# Designing a nanobody against Enterocin A immunity protein

The target is the Enterocin A immunity protein from Clostridium, or possibly one domain of it.

Target sequence: MESKKTLETIEMDLSSIEKRVNEIITLSLKAIKEDPSLEKEILNAFMTTSSRISNYFFRETENTNTEHVGKAIVKYAMFKKF

Starting nanobody, numbered sequentially along the chain: EVQLVESGGGVVQPGGSLRLSCAASGFTISDHGLYWYRQAAGIERELIASIFGKSIAVYVDSVKGRFTISRDNSENTMYLQMNSLRAEDTGLYYCAATPGFFFNNEDFHYWGQGTLVTVSS

The two are predicted to dock like this:
């Protein structure tokens, strides 16, 4: 019960974050279309934010002794394993 | 200007060792996923090692236990230690980096030019 409730909370929060990211993408593309000089700064903001999230994820697997989670996602995504 | 430069390739006998280096400029590797690929003649380039964070290293089975990927963020450099080299390890070795795991598609990689490793008796 608690595990299923925790999973549902995680899924809902991820869905909310996805919606906000989609809104930011729409705003960003509109801003670039209206002022092409913003393209480099906006893309850099996305790249920098992605790097920070990724680094936090892998660092936290190290800090919590869950490195196997980090290795599993890399195997799945980069080496095409389940 | 973003640049990755490999070095340390050469000719070595079977059973030998080499250490490849990949120096980065124009960006800081500490925030990046780092990779080594190799390409034998006539074959598609193959991902052989990746590292995220300090210790999240993953390898293809054919090099596991023989090769070690590592990074030195203070020198902005990554490495591939290759031990117990075999003839089938011969090829061009490329280092690569991405801004983060979520940009892990090869289209988002920064690529080096490659360094040749030849394993022959």
């Amino acid at each position: 019960m608690e595990s299923k409730k925790t999973l549902e909370t995680i899924e809902m929060d991820l869905s909310s974050i996805e919606k906000r990211v989609n809104e930011i993408i729409t705003l960003s593309l509109k801003a670039i279309k209206e002022d092409p000089s913003l393209e480099k700064e906006i893309l850099n903001a996305f790249m920098t934010t992605s790097s920070r999230i990724s680094n936090y994820f892998f660092r936290e697997t190290e800090n919590t002794n869950t490195e196997h989670v980090g290795k599993a996602i890399v195997k799945y995504a980069m080496f095409k394993k389940f | 200007e973003v640049q990755l430069v490999e070095s340390g390739g050469g000719v070595v006998q079977p059973g030998g060792s080499l250490r490849l280096s990949c120096a980065a400029s124009g960006f800081t590797i500490s925030d990046h996923g780092l990779y080594w690929y190799r390409q034998a003649a006539g074959i598609e380039r193959e991902l052989i090692a990746s590292i995220f964070g300090k210790s999240i290293a993953v390898y293809v089975d054919s090099v596991k236990g023989r090769f070690t990927i590592s990074r030195d963020n203070s020198e902005n450099t990554m490495y591939l230690q290759m031990n117990s080299l075999r003839a089938e390890d011969t090829g061009l070795y490329y280092c690569a980096a991405t801004p983060g795991f979520f940009f892990n598609n090869e289209d988002f990689h920064y690529w080096g030019q490659g360094t040749l490793v030849t394993v022959s008796s």

Nothing here has been measured: every structure and every effect on binding is a model's prediction.

## Position 99 in CDR3

Which better describes the Pro99Lys variant: a stronger predicted binder than the starting design, or a weaker one? Neither; it comes out about equal. The binder's Pro99 rests against target Met47 and forms a backbone hydrogen bond to target Ser51. Lysine gives up both and simply leans on Ser51, while binder Phe52 and Phe101 pick up contact with target Met78. These losses and gains may cancel. The starting design remains the current lead.

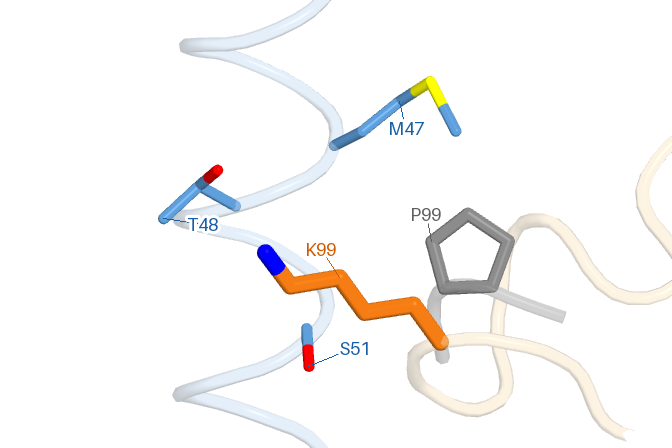
Pro99Lys, with the old side chain in gray, the new one in orange, and target Met47, Thr48 and Ser51 in blue. Each close-up shows one of several predicted models, with close polar atoms joined by dashes; the text follows the consensus of the predictions, so the two can differ.

## CDR2 and its partners in CDR3

What is the expected affinity change for Ser50Asn+Val58Ile? A large decrease. In the current lead, binder Ser50 only grazes target Val74 and Phe79, whereas Val58 nestles among target Lys71, Val74, Lys75 and Phe79. The variant cannot be placed reliably on the target, so its contacts are unknown, and this pair alone cannot tell us which mutation matters.

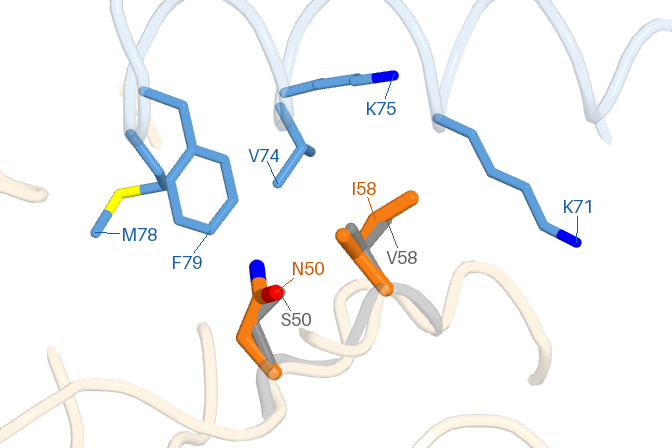
Ser50Asn+Val58Ile beside target Lys71, Val74, Lys75, Met78 and Phe79.

Would Ser55Asn+Asn104Leu be predicted to bind better or worse than the current lead? Worse. The binder's Ser55, in CDR2, hydrogen-bonds to target Glu62 through both backbone and side chain, and its Asn104, in CDR3, lies against target Met78. Losing the serine hydroxyl could be costly, but with two mutations and no trustworthy structure the cause stays open.

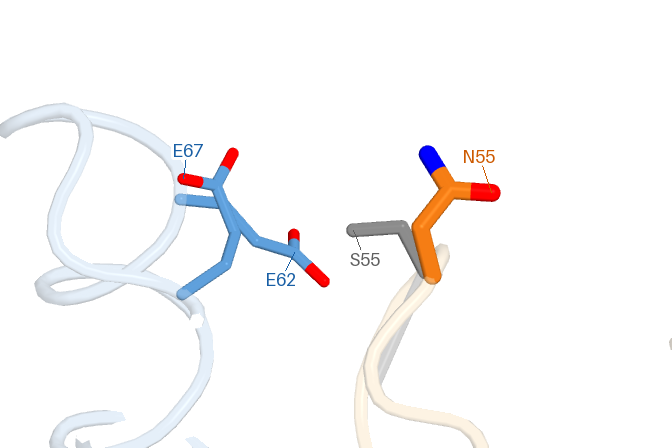
Ser55Asn near target Glu62 and Glu67.

Is Val58Ile on its own harmful or helpful to modelled binding? Very harmful, apparently, and no convincing complex emerges. This mutation is therefore enough to account for the earlier loss, without Ser50Asn. Isoleucine is just one carbon larger than valine, which suggests that the space between target Lys71, Val74, Lys75 and Phe79 is already full.

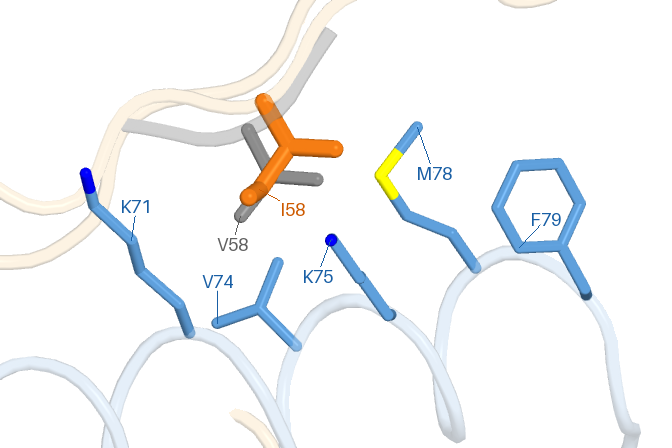
Val58Ile among target Lys71, Val74, Lys75, Met78 and Phe79.

Does Gly53Asn+Tyr59Asp raise predicted binding? It doesn't; it lowers it sharply. Both CDR2 residues make only glancing contact, Gly53 with target Phe58 and Glu62, and Tyr59 with target Phe79. Such contacts do not explain the drop, and the variant has no dependable pose. Perhaps the loop needs glycine's backbone freedom or the tyrosine ring to hold its shape.

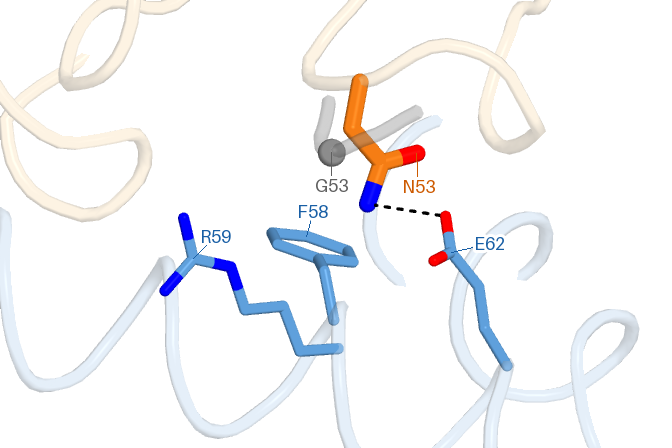
Gly53Asn near target Phe58, Arg59 and Glu62.

Should we expect Pro99Asp to be a stronger binder than the current lead, or a weaker one? A weaker one. Proline meets target Met47 and Ser51, but where aspartate would sit is uncertain. Since lysine is tolerated here, the proline ring itself seems dispensable. More likely, a short, negatively charged side chain is a poor neighbour for the target's nonpolar methionine.

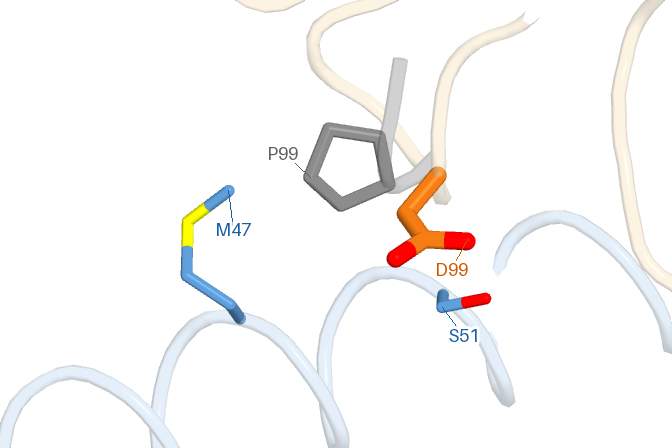
Pro99Asp beside target Met47 and Ser51.

What affinity change is expected for Phe52Tyr+Ser55Arg? None to speak of. In CDR2, Tyr52 covers target Phe58 and Val74 just as phenylalanine does. Arg55 keeps the backbone hydrogen bond to target Glu62, bonds to that residue's own backbone, and adds a salt bridge to target Glu67. Binder Asp31 also reaches target Asn55. An exposed salt bridge competes with water, which may be why the extra contacts bring no net gain. Neither mutation is kept.

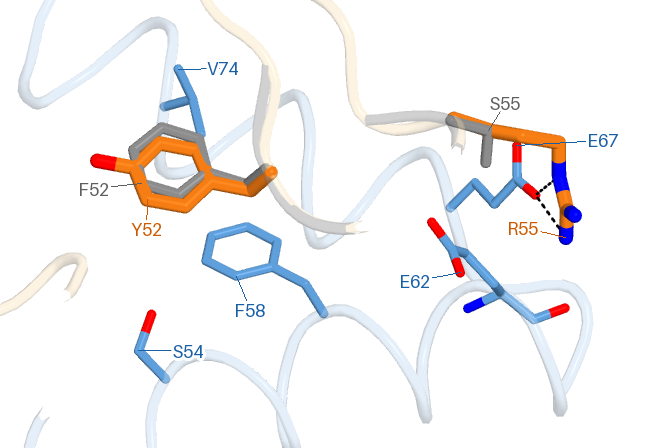
Phe52Tyr+Ser55Arg with target Phe58, Glu62, Glu67 and Val74.

Would Ser55Tyr+Val58His bind better or worse than the current lead? Far worse, by prediction. Bulky rings replace both the serine that bonds to target Glu62 and the valine tucked against target Val74 and Phe79, and no reliable binding arrangement is found. Crowding at position 58 would fit the isoleucine result, though Tyr55 may contribute too.

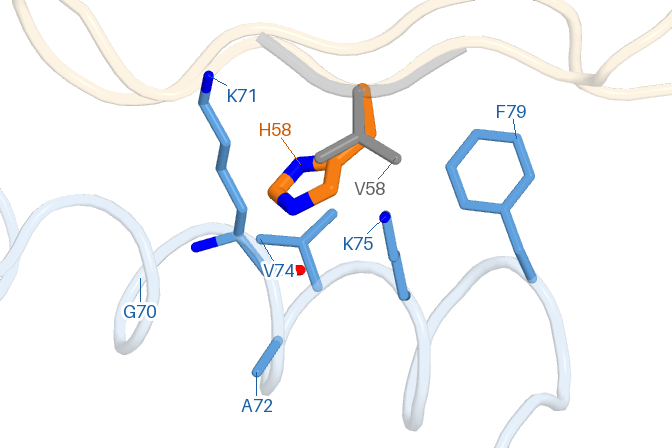
Val58His, with the variant laid onto the earlier design's pose, near target Lys71, Val74, Lys75 and Phe79.

## CDR1 and the surface around target Met78

Is Tyr35Asn harmful or helpful to predicted binding? Helpful, apparently, and this variant becomes the current lead. Tyr35, in CDR1, presses on target Met78, which the smaller asparagine hardly reaches. Binder Phe52 now meets that methionine, and Asp31 settles against target Ser51 and Asn55. Binder Lys64 is also no longer close to the like charge of target Lys75, although Phe101 loses touch with target Val74 and Ala77. Removing a large ring plausibly lets the whole nanobody seat itself more comfortably.

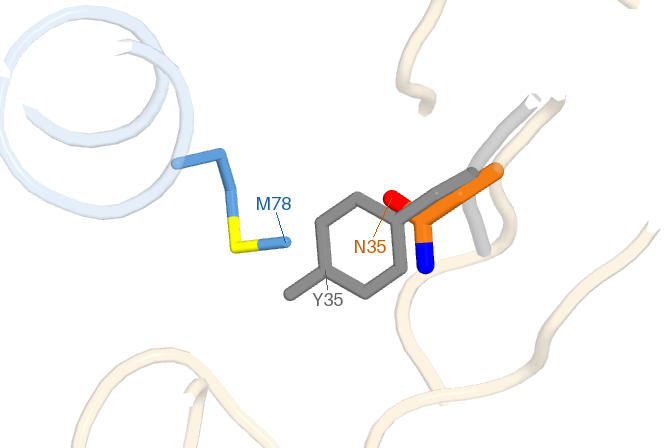
Tyr35Asn beside target Met78.

Does Asn35Tyr+Ser55Thr raise computed binding? It doesn't; it lowers it. Thr55 reproduces serine's hydrogen bonds to target Glu62. The restored Tyr35 returns to target Met78, binder Phe52 leaves it, and binder Lys64 again approaches target Lys75. Binder Asp31 trades its packing for a backbone hydrogen bond to target Ser51. Because this largely undoes the previous rearrangement, tyrosine is the likelier cause, but threonine is not tested alone.

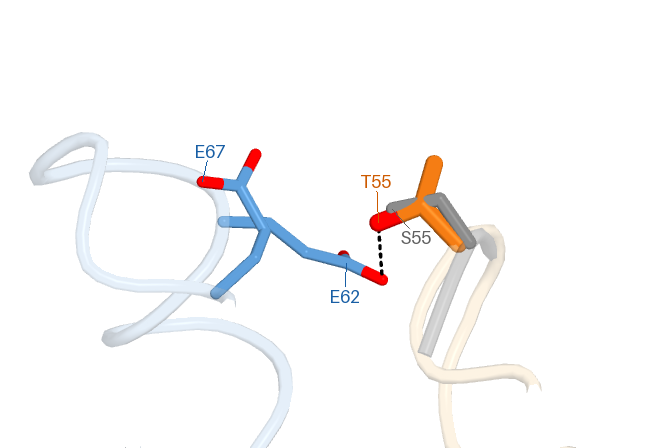
Ser55Thr near target Glu62 and Glu67.

Which better describes Val58Leu+Phe101Tyr: a stronger predicted binder than the current lead, or a weaker one? A much weaker one. Phe101, in CDR3, sits against target Ser54, Phe57, Phe58 and Ile73, a largely nonpolar patch where an added hydroxyl might lack a partner. Leucine, meanwhile, is another enlargement of binder Val58. With no credible pose to inspect, either could be responsible.

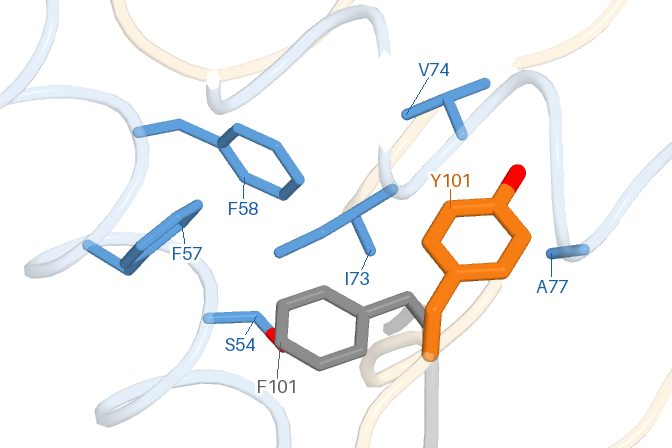
Phe101Tyr among target Ser54, Phe57, Phe58, Ile73, Val74 and Ala77.

What is the expected affinity change for Ser30Met+Phe101Ile? An increase, and both mutations join Asn35 in the current lead. Position 30, in CDR1, only brushes target Asn55 before and after. Ile101 keeps the backbone hydrogen bond to target Ser54 and the contacts with Phe58 and Ile73, while its other packing shifts from target Ser54 and Phe57 to Ala77 and Met78. Binder Asp31 gains target Arg52, and binder Phe102 gains target Ser54. The branched side chain may fit this patch better than a flat ring, though a contribution from Met30 cannot be excluded.

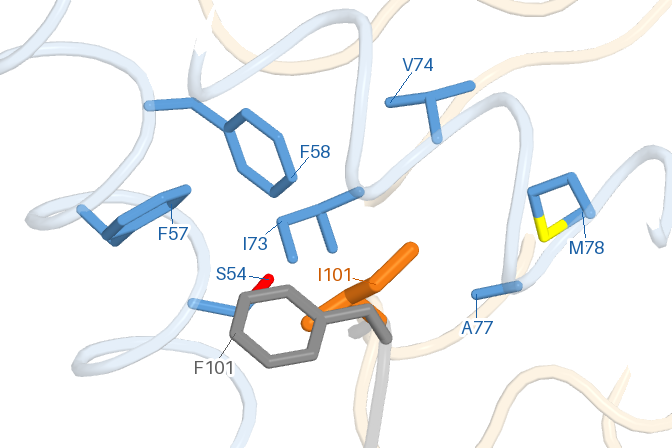
Phe101Ile among target Ser54, Phe57, Phe58, Ile73, Ala77 and Met78.

Would Asn35Trp+Lys54Tyr be expected to bind better or worse than the current lead? Far worse. Trp35 puts a large ring back on target Met78. Tyr54, in CDR2, retains the backbone hydrogen bond to target Glu62 and adds packing and a hydrogen bond with target Arg59. Elsewhere, despite some new nonpolar contacts, binder Leu47 and Ser50 come away from target Phe79, and Asp31 from target Arg52. Bulk at position 35 may again disturb the seating, but the two mutations are not separated.

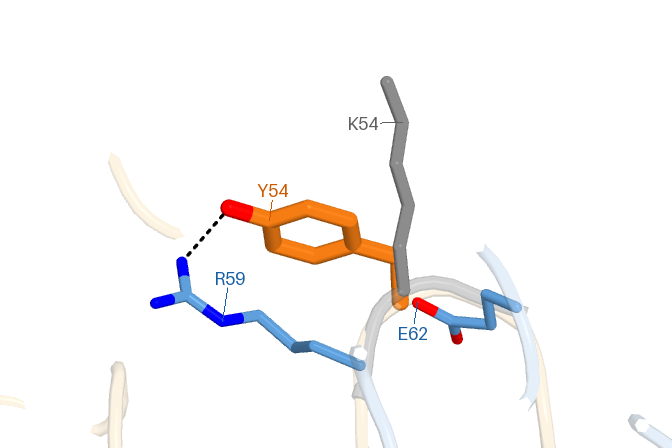
Lys54Tyr beside target Arg59 and Glu62.

## The middle of CDR3 and its neighbours

Is Gly100Arg harmful or helpful to modelled binding? Harmful, apparently. The binder's glycine scarcely meets target Ser51 and Ser54, whereas arginine spreads across target Met47, Ser50 and Ser51. Yet binder Asp31 loses its packing against target Ser51 and Arg52, along with its hydrogen bond to target Asn55. The long side chain seems to gain its contacts at CDR1's expense.

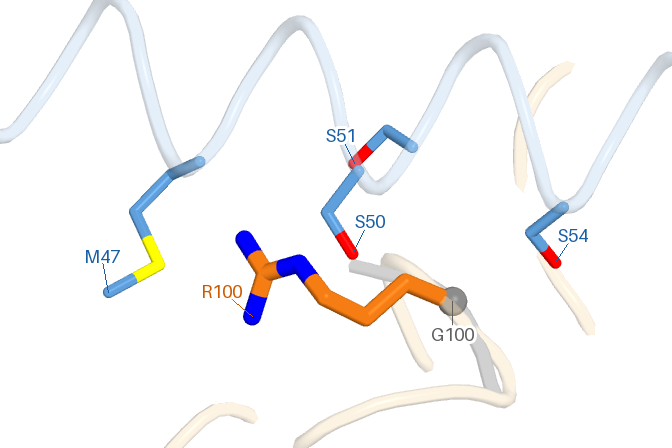
Gly100Arg with target Met47, Ser50, Ser51 and Ser54.

Does Ser50Tyr+Ile101Phe raise predicted binding? It doesn't; it lowers it greatly, and the variant's position on the target is unresolved. In the current lead, the binder's small Ser50 lies against target Phe79, and Ile101 against target Phe58, Ile73, Ala77 and Met78. Earlier designs dock with Phe101, so crowding by Tyr50 is a reasonable suspicion, perhaps compounded by the loss of isoleucine.

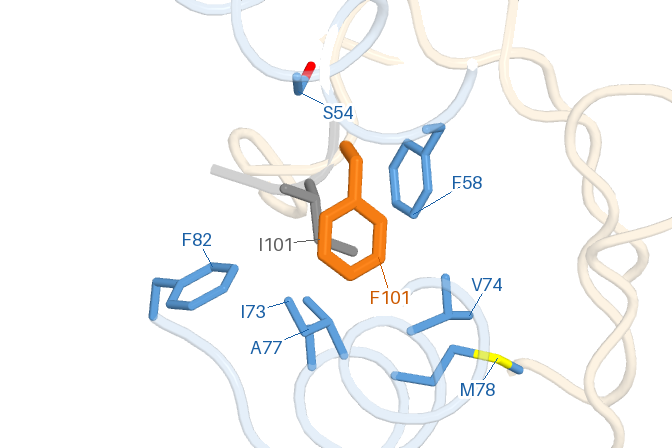
Ile101Phe among target Ser54, Phe58, Ile73, Val74, Ala77 and Met78.

Is Phe52Trp+Gly100Ser predicted to be a stronger binder than the current lead, or a weaker one? A stronger one, and both mutations are carried forward. Trp52 touches the same target residues as phenylalanine, namely Phe58, Val74 and Met78, and its broader ring may cover them more fully. Ser100 rests against target Ser50 and hydrogen-bonds to it, without displacing binder Asp31. Binder Asn104 exchanges a hydrogen bond to the backbone of target Ala77 for one to target Lys80. Either mutation, or both, could supply the gain.

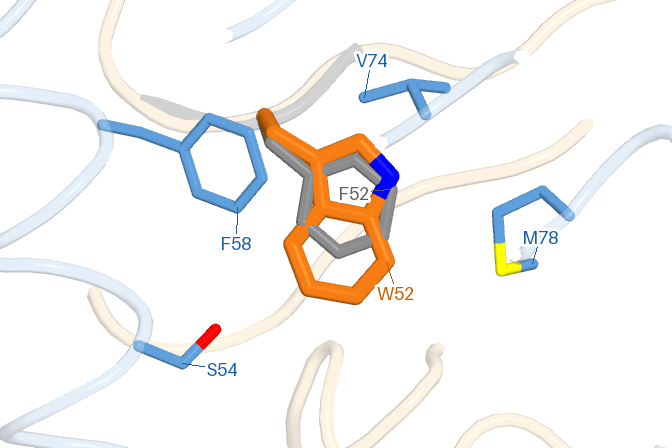
Phe52Trp beside target Ser54, Phe58, Val74 and Met78.

What affinity change should we expect for Asp31Ser+Ser100Asn? None to speak of, so the current lead stands. Ser31 gives up aspartate's hold on target Ser51, Arg52 and Asn55, keeping only a faint touch on the last. Asn100 spreads over target Ser50, Ser51 and Ser54, and its hydrogen bond goes to Ser51. Binder Phe102 gains target Ser50, while Pro99 and Phe108 lose target Met47. The gains around position 100 may simply offset the losses.

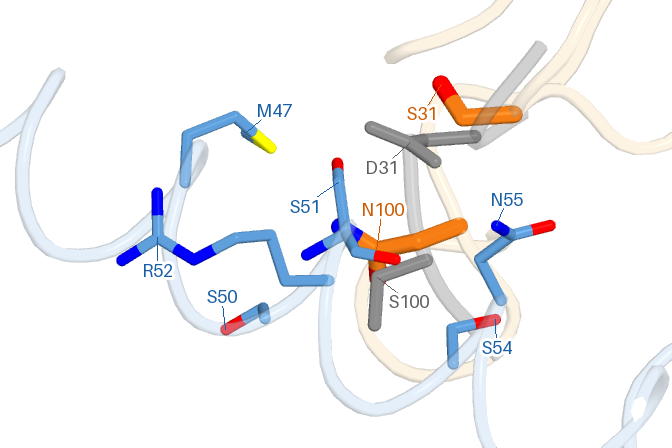
Asp31Ser+Ser100Asn with target Met47, Ser50, Ser51, Arg52, Ser54 and Asn55.

## The interface as a whole

The best design overall carries Ser30Met+Tyr35Asn+Phe52Trp+Gly100Ser+Phe101Ile. It is predicted to bind far better than the starting nanobody, with moderate confidence in the modelled interface.

Its sequence: EVQLVESGGGVVQPGGSLRLSCAASGFTIMDHGLNWYRQAAGIERELIASIWGKSIAVYVDSVKGRFTISRDNSENTMYLQMNSLRAEDTGLYYCAATPSIFFNNEDFHYWGQGTLVTVSS

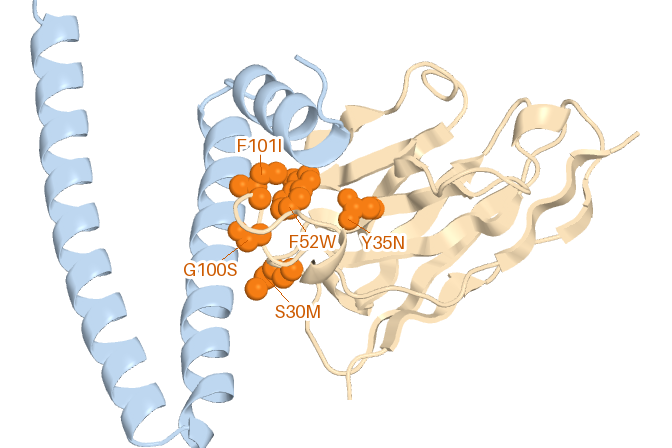
The whole final complex, with the target in pale blue, the binder in pale orange, and side chains that differ from the start as orange spheres.

So what does this target want from a binder? The predictions favor nonpolar coverage of the helical surface formed by target Phe58, Ile73, Val74, Ala77, Met78 and Phe79. The binder supplies it with an aromatic ring at 52, tryptophan in the best design, together with isoleucine at 101 and valine at 58. Ile56 and the framework residues Leu47 and Val60 extend that coverage, while Phe102, Phe103 and Phe108 in CDR3 cover the area around target Met47 and Ile53.

Around this core, the predictions favor compact polar residues on the binder: asparagine at 35, serine at 100 facing target Ser50, and Asp31 facing target Asn55, although Ser31 paired with Asn100 does about as well. The backbone at binder positions 54 and 55 holds target Glu62, and the variant that adds a salt bridge nearby shows no predicted advantage.

What should be avoided? The clearest predicted penalties, each from a single mutation, come with isoleucine at 58, aspartate at 99, arginine at 100, and tyrosine rather than asparagine at 35. Every variant that enlarges binder Val58 or Ser50 fares far worse, as do those carrying Trp35 or Gly53Asn+Tyr59Asp, though most of that evidence comes from paired mutations. In these predictions, a larger side chain has to be judged by the contacts it disturbs elsewhere as well as by those it makes.